User: The target is a recombinase domain-containing protein from Alteromonadales, possibly just one domain of it.

Target sequence: MNRKEQLTQHQQVLEAIKKIVKNYGRCSPPSYKQAAAALNAQQAKTTWGNEWTPQRLLRFLQRRGYSGLHGVQAELNGRPKKLR

Starting nanobody: QVQLAESGGGLVQAGGSLRLSCAASGRISSFLAMGWFRQAPGKERDFVAGILSAGGATYYADSVKGRFTITRDNYKNTLYLQMDSLKPEDTAVYYCKGVSLDSSGDGFRSVWGQGTLVTVSS

Folding the sequences together gives this model.
Amino acid sequence: MNRKEQLTQHQQVLEAIKKIVKNYGRCSPPSYKQAAAALNAQQAKTTWGNEWTPQRLLRFLQRRGYSGLHGVQAELNGRPKKLR
Amino acid sequence: QVQLAESGGGLVQAGGSLRLSCAASGRISSFLAMGWFRQAPGKERDFVAGILSAGGATYYADSVKGRFTITRDNYKNTLYLQMDSLKPEDTAVYYCKGVSLDSSGDGFRSVWGQGTLVTVSS
Repeated sequence: MNRKEQLTQHQQVLEAIKKIVKNYGRCSPPSYKQAAAALNAQQAKTTWGNEWTPQRLLRFLQRRGYSGLHGVQAELNGRPKKLR
Repeated sequence: QVQLAESGGGLVQAGGSLRLSCAASGRISSFLAMGWFRQAPGKERDFVAGILSAGGATYYADSVKGRFTITRDNYKNTLYLQMDSLKPEDTAVYYCKGVSLDSSGDGFRSVWGQGTLVTVSS
């Protein structure tokens, strides 16, 4: 998989995470275990054949400027996703 | 370990409907999430629909939204996929997947069924 395809896949994963948080429908976001399980249930395999873990999910979000799942939920509600 | 078995596949004409079942050998409530996938000949296994155990949120591939409905029945320990308005491109082997915590509680274990063939003729 080339770099362009990887970037597209990362964007699709981020959109999947946003839908998971939005569809959870509670005041707090889902736990990292619940969100990673949902991602694993939606994907046959990642690019490198690895399953999502809570730590991989957190790191993925932090690399995109989110504080975590709370940051994703905040952005969906029109609030800042986290300070620098 | 809970095992999964799909049924309900078969031959159907375009525009028709089928209901797939995925029976679990134990409690499906032990899964944090479950889903349906499909694999057409010569292609990779693609996501179709998923459901979270907590809250019951559902997710669909764009190609099946509005036509397919995923549901769970915890009493019958069965996951369903209602497939309406079927198209020839829906022809595939359909697989059920369940995701649970592993024995450590810090990782995940995925369980797959053996698959059920759906053929949609024009």

Reply: All structures and outcomes here are computed, and none has been checked by experiment.

User: Numbering sequentially along each chain, what does Ala33Lys+Thr58Arg do to the nanobody?

Reply: It ranks worse than the starting design, which remains the template. In CDR1, Ala33 rests against target Ala37, while the backbone of Thr58 in CDR2 hydrogen-bonds to target Asn23. The variant has no reliable placement. A long lysine may not fit where two alanines meet, though either change could be responsible.

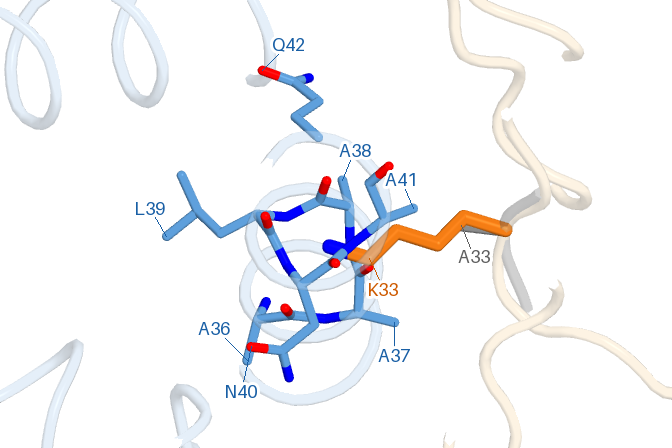
Ala33Lys laid onto the earlier pose near target Ala37 and Ala41, with the old side chain gray, the new one orange and target residues blue. The close-ups each come from a single predicted structure, whose polar contacts are dashed; the description keeps to bonds found in a majority of the models.

User: What about Met34Ile+Ser110Lys?

Reply: This pair scores below the template. Met34 only grazes target Ala41, but Ser110 in CDR3 hydrogen-bonds to target Glu51. Lysine could in principle pair with that glutamate, yet no dependable complex emerges to show it.

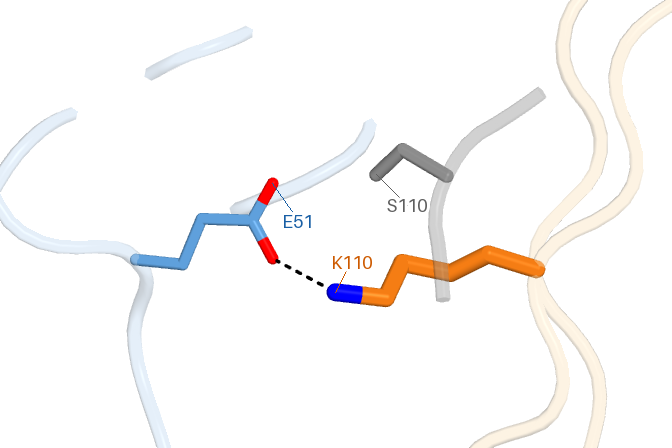
Ser110Lys beside target Glu51.

User: How does Lys97Gln+Phe108Met fare?

Reply: It is computed to be unfavorable, and its pose is uncertain. Both are CDR3 contacts: Lys97 hydrogen-bonds to the backbone of target Asn40 and Gln43, and Phe108 lies against target Lys33, Ala36, Ala37, Trp52 and Pro54. Glutamine's shorter reach and lack of charge might weaken those bonds.

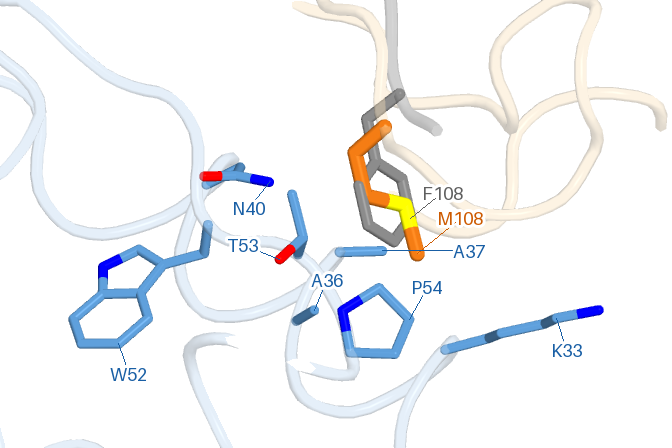
Phe108Met among target Lys33, Ala36, Ala37, Trp52 and Pro54.

User: And Ala33Ser+Gly105Leu?

Reply: The pair is expected to reduce affinity. Serine brings a hydroxyl to the nonpolar contact with target Ala37, and leucine replaces a flexible CDR3 glycine that brushes target Lys33. Either could be costly, but the variant's position is too uncertain to tell.

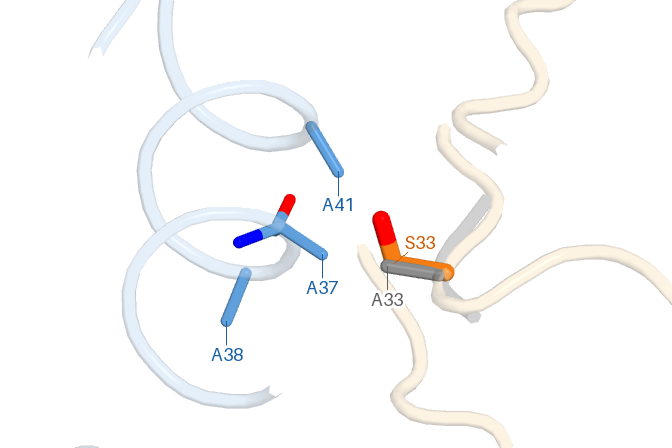
Ala33Ser laid onto the earlier pose near target Ala37, Ala38 and Ala41.

User: What happens with Tyr59Gly+Phe108Val?

Reply: That ranks worse, with no trustworthy binding mode. Tyr59 in CDR2 covers target Lys19, Ile20, Asn23 and Gln42. Removing its side chain while shrinking Phe108 may strip too much from two patches at once.

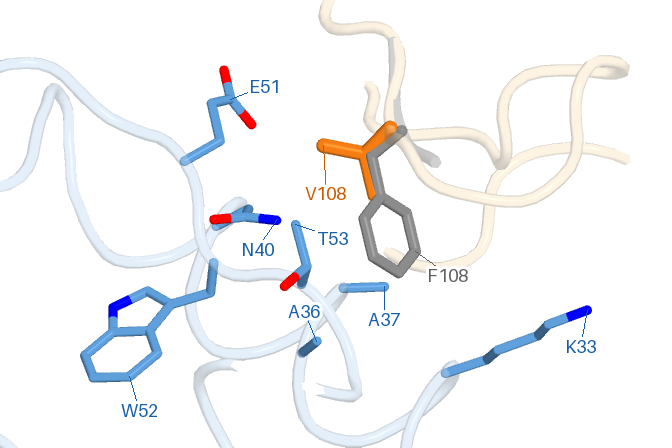
Phe108Val laid onto the earlier pose near target Lys33, Ala36, Ala37 and Trp52.

User: Next is Tyr59Ser+Val99Thr.

Reply: It scores below the template and has no convincing pose. Val99 in CDR3 nestles against target Ala37, Asn40 and Ala41. Threonine has a similar shape but swaps a methyl for a hydroxyl, and serine offers target Ile20 little nonpolar surface. Both patches may prefer hydrocarbon.

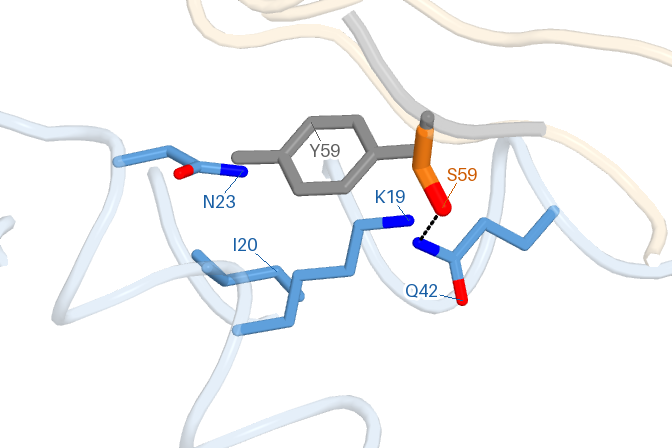
Tyr59Ser facing target Lys19, Ile20, Asn23 and Gln42.

User: What is predicted for Gly35Asp+Ser110Asp?

Reply: The combination is computed to be unfavorable. Gly35 in CDR1 lies just within reach of target Ala41, where aspartate might be crowded. Asp110 would replace a hydrogen bond to target Glu51 with a like charge. These are inferences, since the variant cannot be placed reliably.

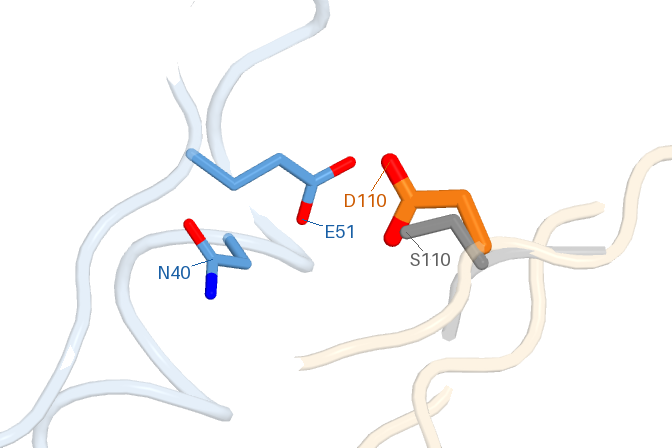
Ser110Asp laid onto the earlier pose near target Asn40 and Glu51.

User: How about Leu52Asn+Tyr59Phe?

Reply: This ranks worse, so the starting design stays the template. Leu52 in CDR2 touches target Ala38, a nonpolar partner that may suit asparagine poorly, while phenylalanine removes only the hydroxyl of Tyr59. With no credible complex, the two effects cannot be separated.

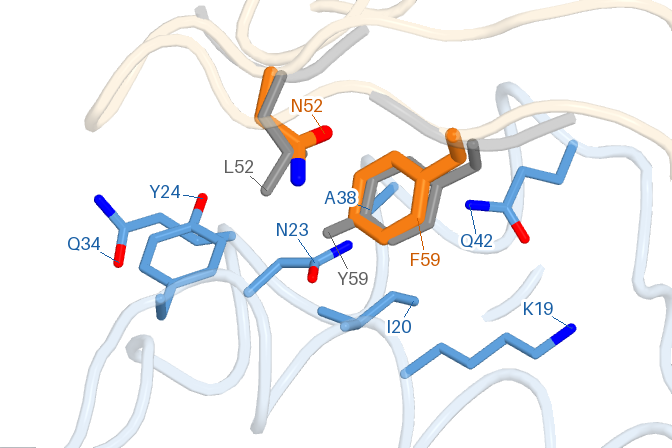
Tyr59Phe and Leu52Asn with nearby target residues, including Ile20, Asn23, Ala38 and Gln42.

User: What does Gly55Arg+Ala57Gly do?

Reply: It scores above the template and takes its place. Gly55 in CDR2 hardly reached target Arg26, whereas Arg55 lies against it despite their like charges. Position 57 skims target Asn23 before and after, and binder Leu52 shifts from target Ala38 to Tyr24. The added contact or a reshaped loop may outweigh the repulsion, but neither change is tested alone.

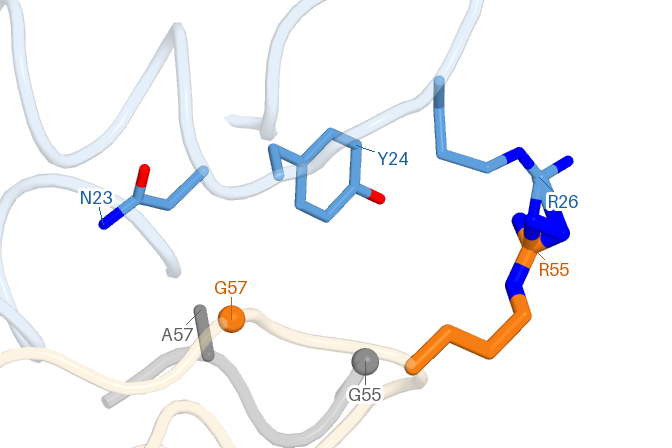
Gly55Arg and Ala57Gly near target Asn23, Tyr24 and Arg26.

User: On that template, what about Leu32Gln+Gly105Met?

Reply: The template stays, as this pair is expected to reduce affinity. Gln32 in CDR1 keeps leucine's contact with target Ala37, but Met105 finds no lasting partner where glycine brushed target Lys33. Binder Leu101 gains contact with that lysine, and binder Leu52 moves from target Tyr24 back to Ala38. That reversal may matter, though the contacts give no clear cause.

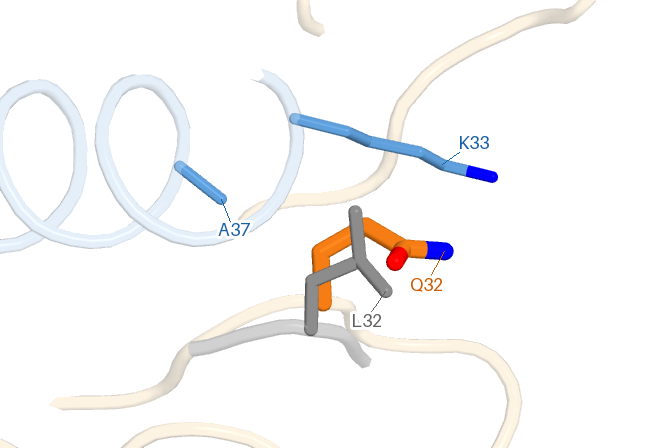
Leu32Gln beside target Lys33 and Ala37.

User: And Leu32Tyr+Phe108Tyr?

Reply: It ranks far worse, and the modelled pose becomes unreliable. Both original side chains touch target Ala37, and both replacements are larger and carry a hydroxyl. They may crowd this part of the helix.

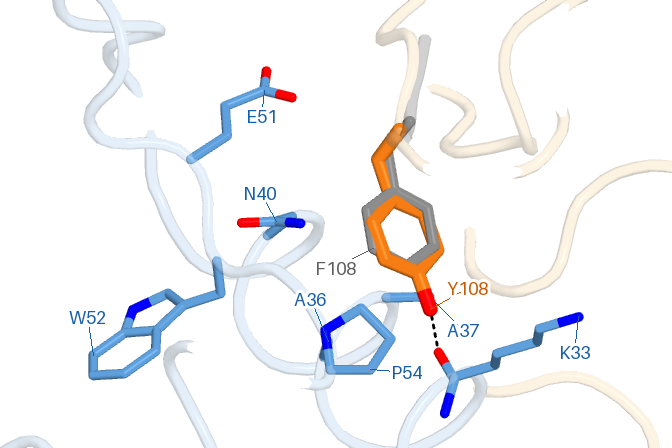
Phe108Tyr among target Lys33, Ala36, Ala37, Trp52 and Pro54.

User: How does Leu52Asp+Val99Leu compare?

Reply: It scores far below the template, without a dependable pose. Leu52 now leans on target Tyr24 and Gln34, where a charge could be costly to bury. Leucine at 99 may be too long for valine's place against target Ala37, Asn40 and Ala41.

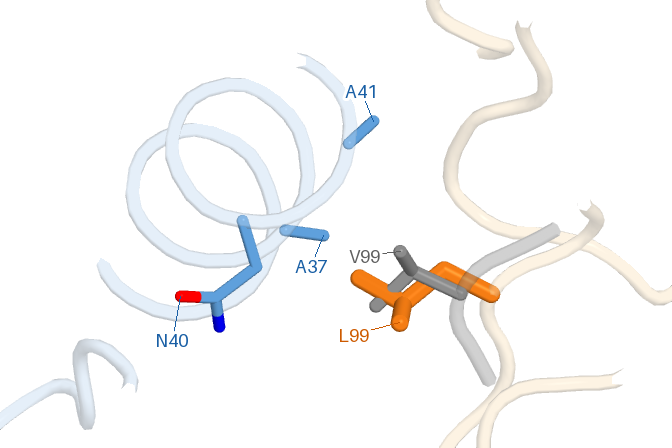
Val99Leu against target Ala37, Asn40 and Ala41.

User: What comes of Thr58Gln+Tyr59Val?

Reply: The pair is computed to be favorable and becomes the template. Gln58 keeps the hydrogen bond to target Asn23, which uses the binder's backbone. Val59 retains tyrosine's contacts with target Lys19 and Ile20, and trades Asn23 for Gln42. A ring is therefore dispensable here. Valine may supply nonpolar surface that glycine and serine lacked, with less bulk than phenylalanine, although each came with a different second change.

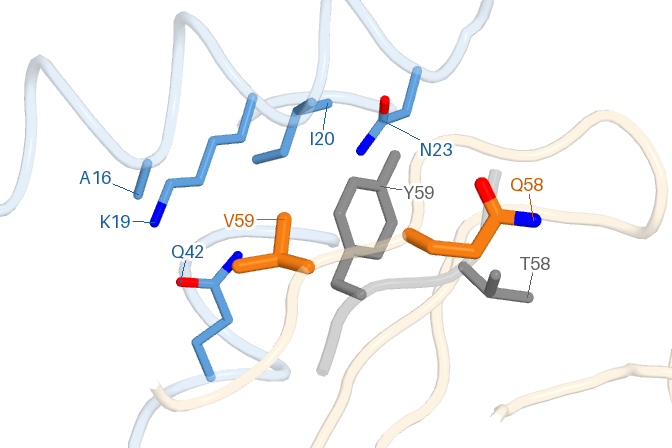
Tyr59Val and Thr58Gln near target Lys19, Ile20, Asn23 and Gln42.

User: Next, Arg55Thr+Val99Ile?

Reply: A large drop in affinity is expected, and the complex is poorly defined. Threonine removes the like charge near target Arg26, but also arginine's reach. Isoleucine adds a carbon against target Ala37, Asn40 and Ala41. Together with the threonine and leucine variants at 99, this suggests a close fit for valine, though none isolates it.

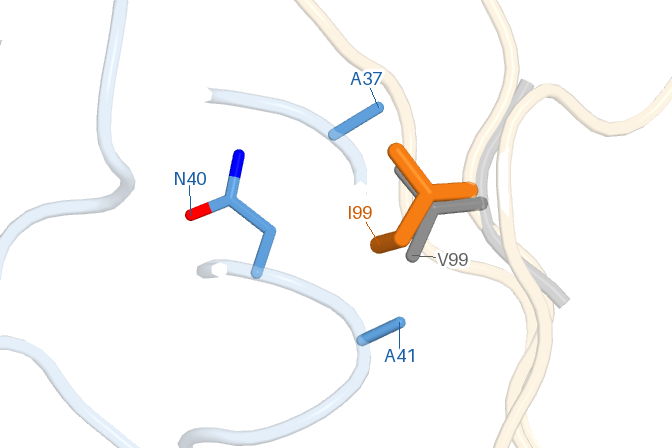
Val99Ile beside target Ala37, Asn40 and Ala41.

User: What about Arg55Leu+Gly56Asn?

Reply: This ranks far worse than the template. Leu55 escapes the repulsion from target Arg26 but holds no stable contact. Gly56 only skimmed target Asn23, while Asn56 touches target Tyr24 and hydrogen-bonds to its backbone. Meanwhile, binder Lys97 loses its bond to the backbone of target Gln43, so the local gain may come at the expense of the fit elsewhere.

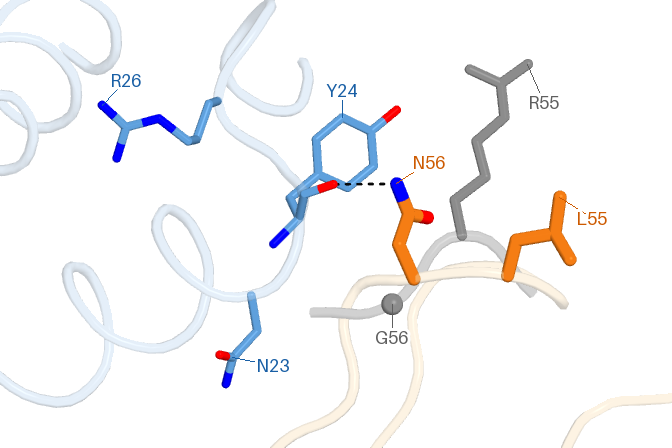
Gly56Asn and Arg55Leu near target Asn23, Tyr24 and Arg26.

User: And Leu101Asp+Phe108Leu?

Reply: It is expected to enhance affinity and becomes the template. Leu101 in CDR3 scarcely met target Lys33, whereas Asp101 lies against it and forms a salt bridge. Leu108 keeps phenylalanine's contacts with target Ala36 and Ala37 and adds Lys33. Binder Leu32 and Leu52 gain backbone hydrogen bonds to target Gln34, binder Ser53 meets target Tyr24, and binder Arg55 is no longer close to target Arg26. The salt bridge is a plausible contributor, but the credit belongs to the pair.

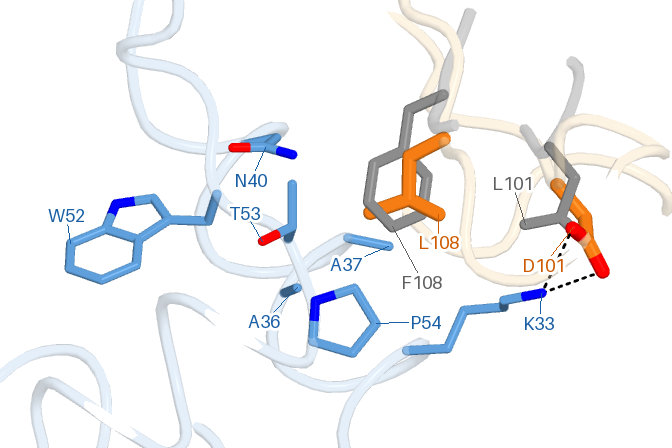
Phe108Leu and Leu101Asp near target Lys33, Ala36 and Ala37.

User: Which design is best overall?

Reply: The one from that round, carrying Gly55Arg+Ala57Gly+Thr58Gln+Tyr59Val+Leu101Asp+Phe108Leu. It ranks far better than the start, and its interface is predicted with confidence.

Final sequence: QVQLAESGGGLVQAGGSLRLSCAASGRISSFLAMGWFRQAPGKERDFVAGILSARGGQVYADSVKGRFTITRDNYKNTLYLQMDSLKPEDTAVYYCKGVSDDSSGDGLRSVWGQGTLVTVSS

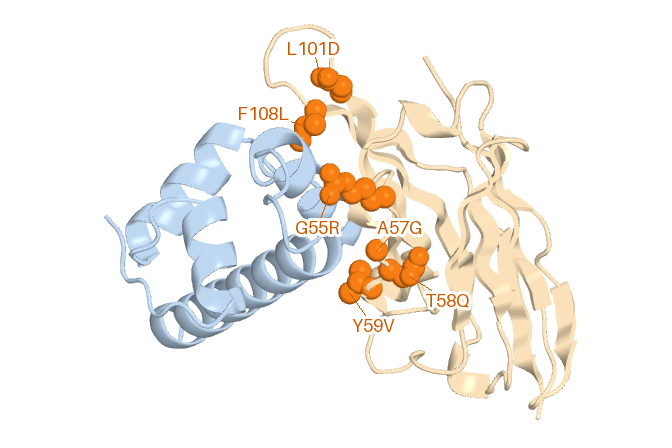
The whole final complex, with the target pale blue, the binder pale orange and side chains that differ from the start as orange spheres.

User: What does this target want from a binder?

Reply: The predictions favor nonpolar cover for the target's helical Ala36, Ala37, Ala38 and Ala41, supplied by binder Leu32, Ala33, Val99 and Leu108. Framework Phe37, Phe47 and Trp112 extend that cover along target Ala41 to Ala44.

Around this patch they favor matched polar partners: binder Asp101 for target Lys33, Ser110 for target Glu51, and Lys97 for both that glutamate and the backbone of target Asn40 and Gln43. In CDR2, the best design has nonpolar Leu52 against target Ile20 and Asn23, compact Val59 against target Gln42, and a long Arg55 hydrogen-bonding to the backbone of target Tyr24.

They disfavor variants with larger or more polar residues at binder positions 33 and 99, polar ones at 52, either charge at 110, or tyrosines at 32 and 108, as well as those that give up Lys97 or Arg55. Every change was tested in a pair, so these preferences for individual positions remain inferences.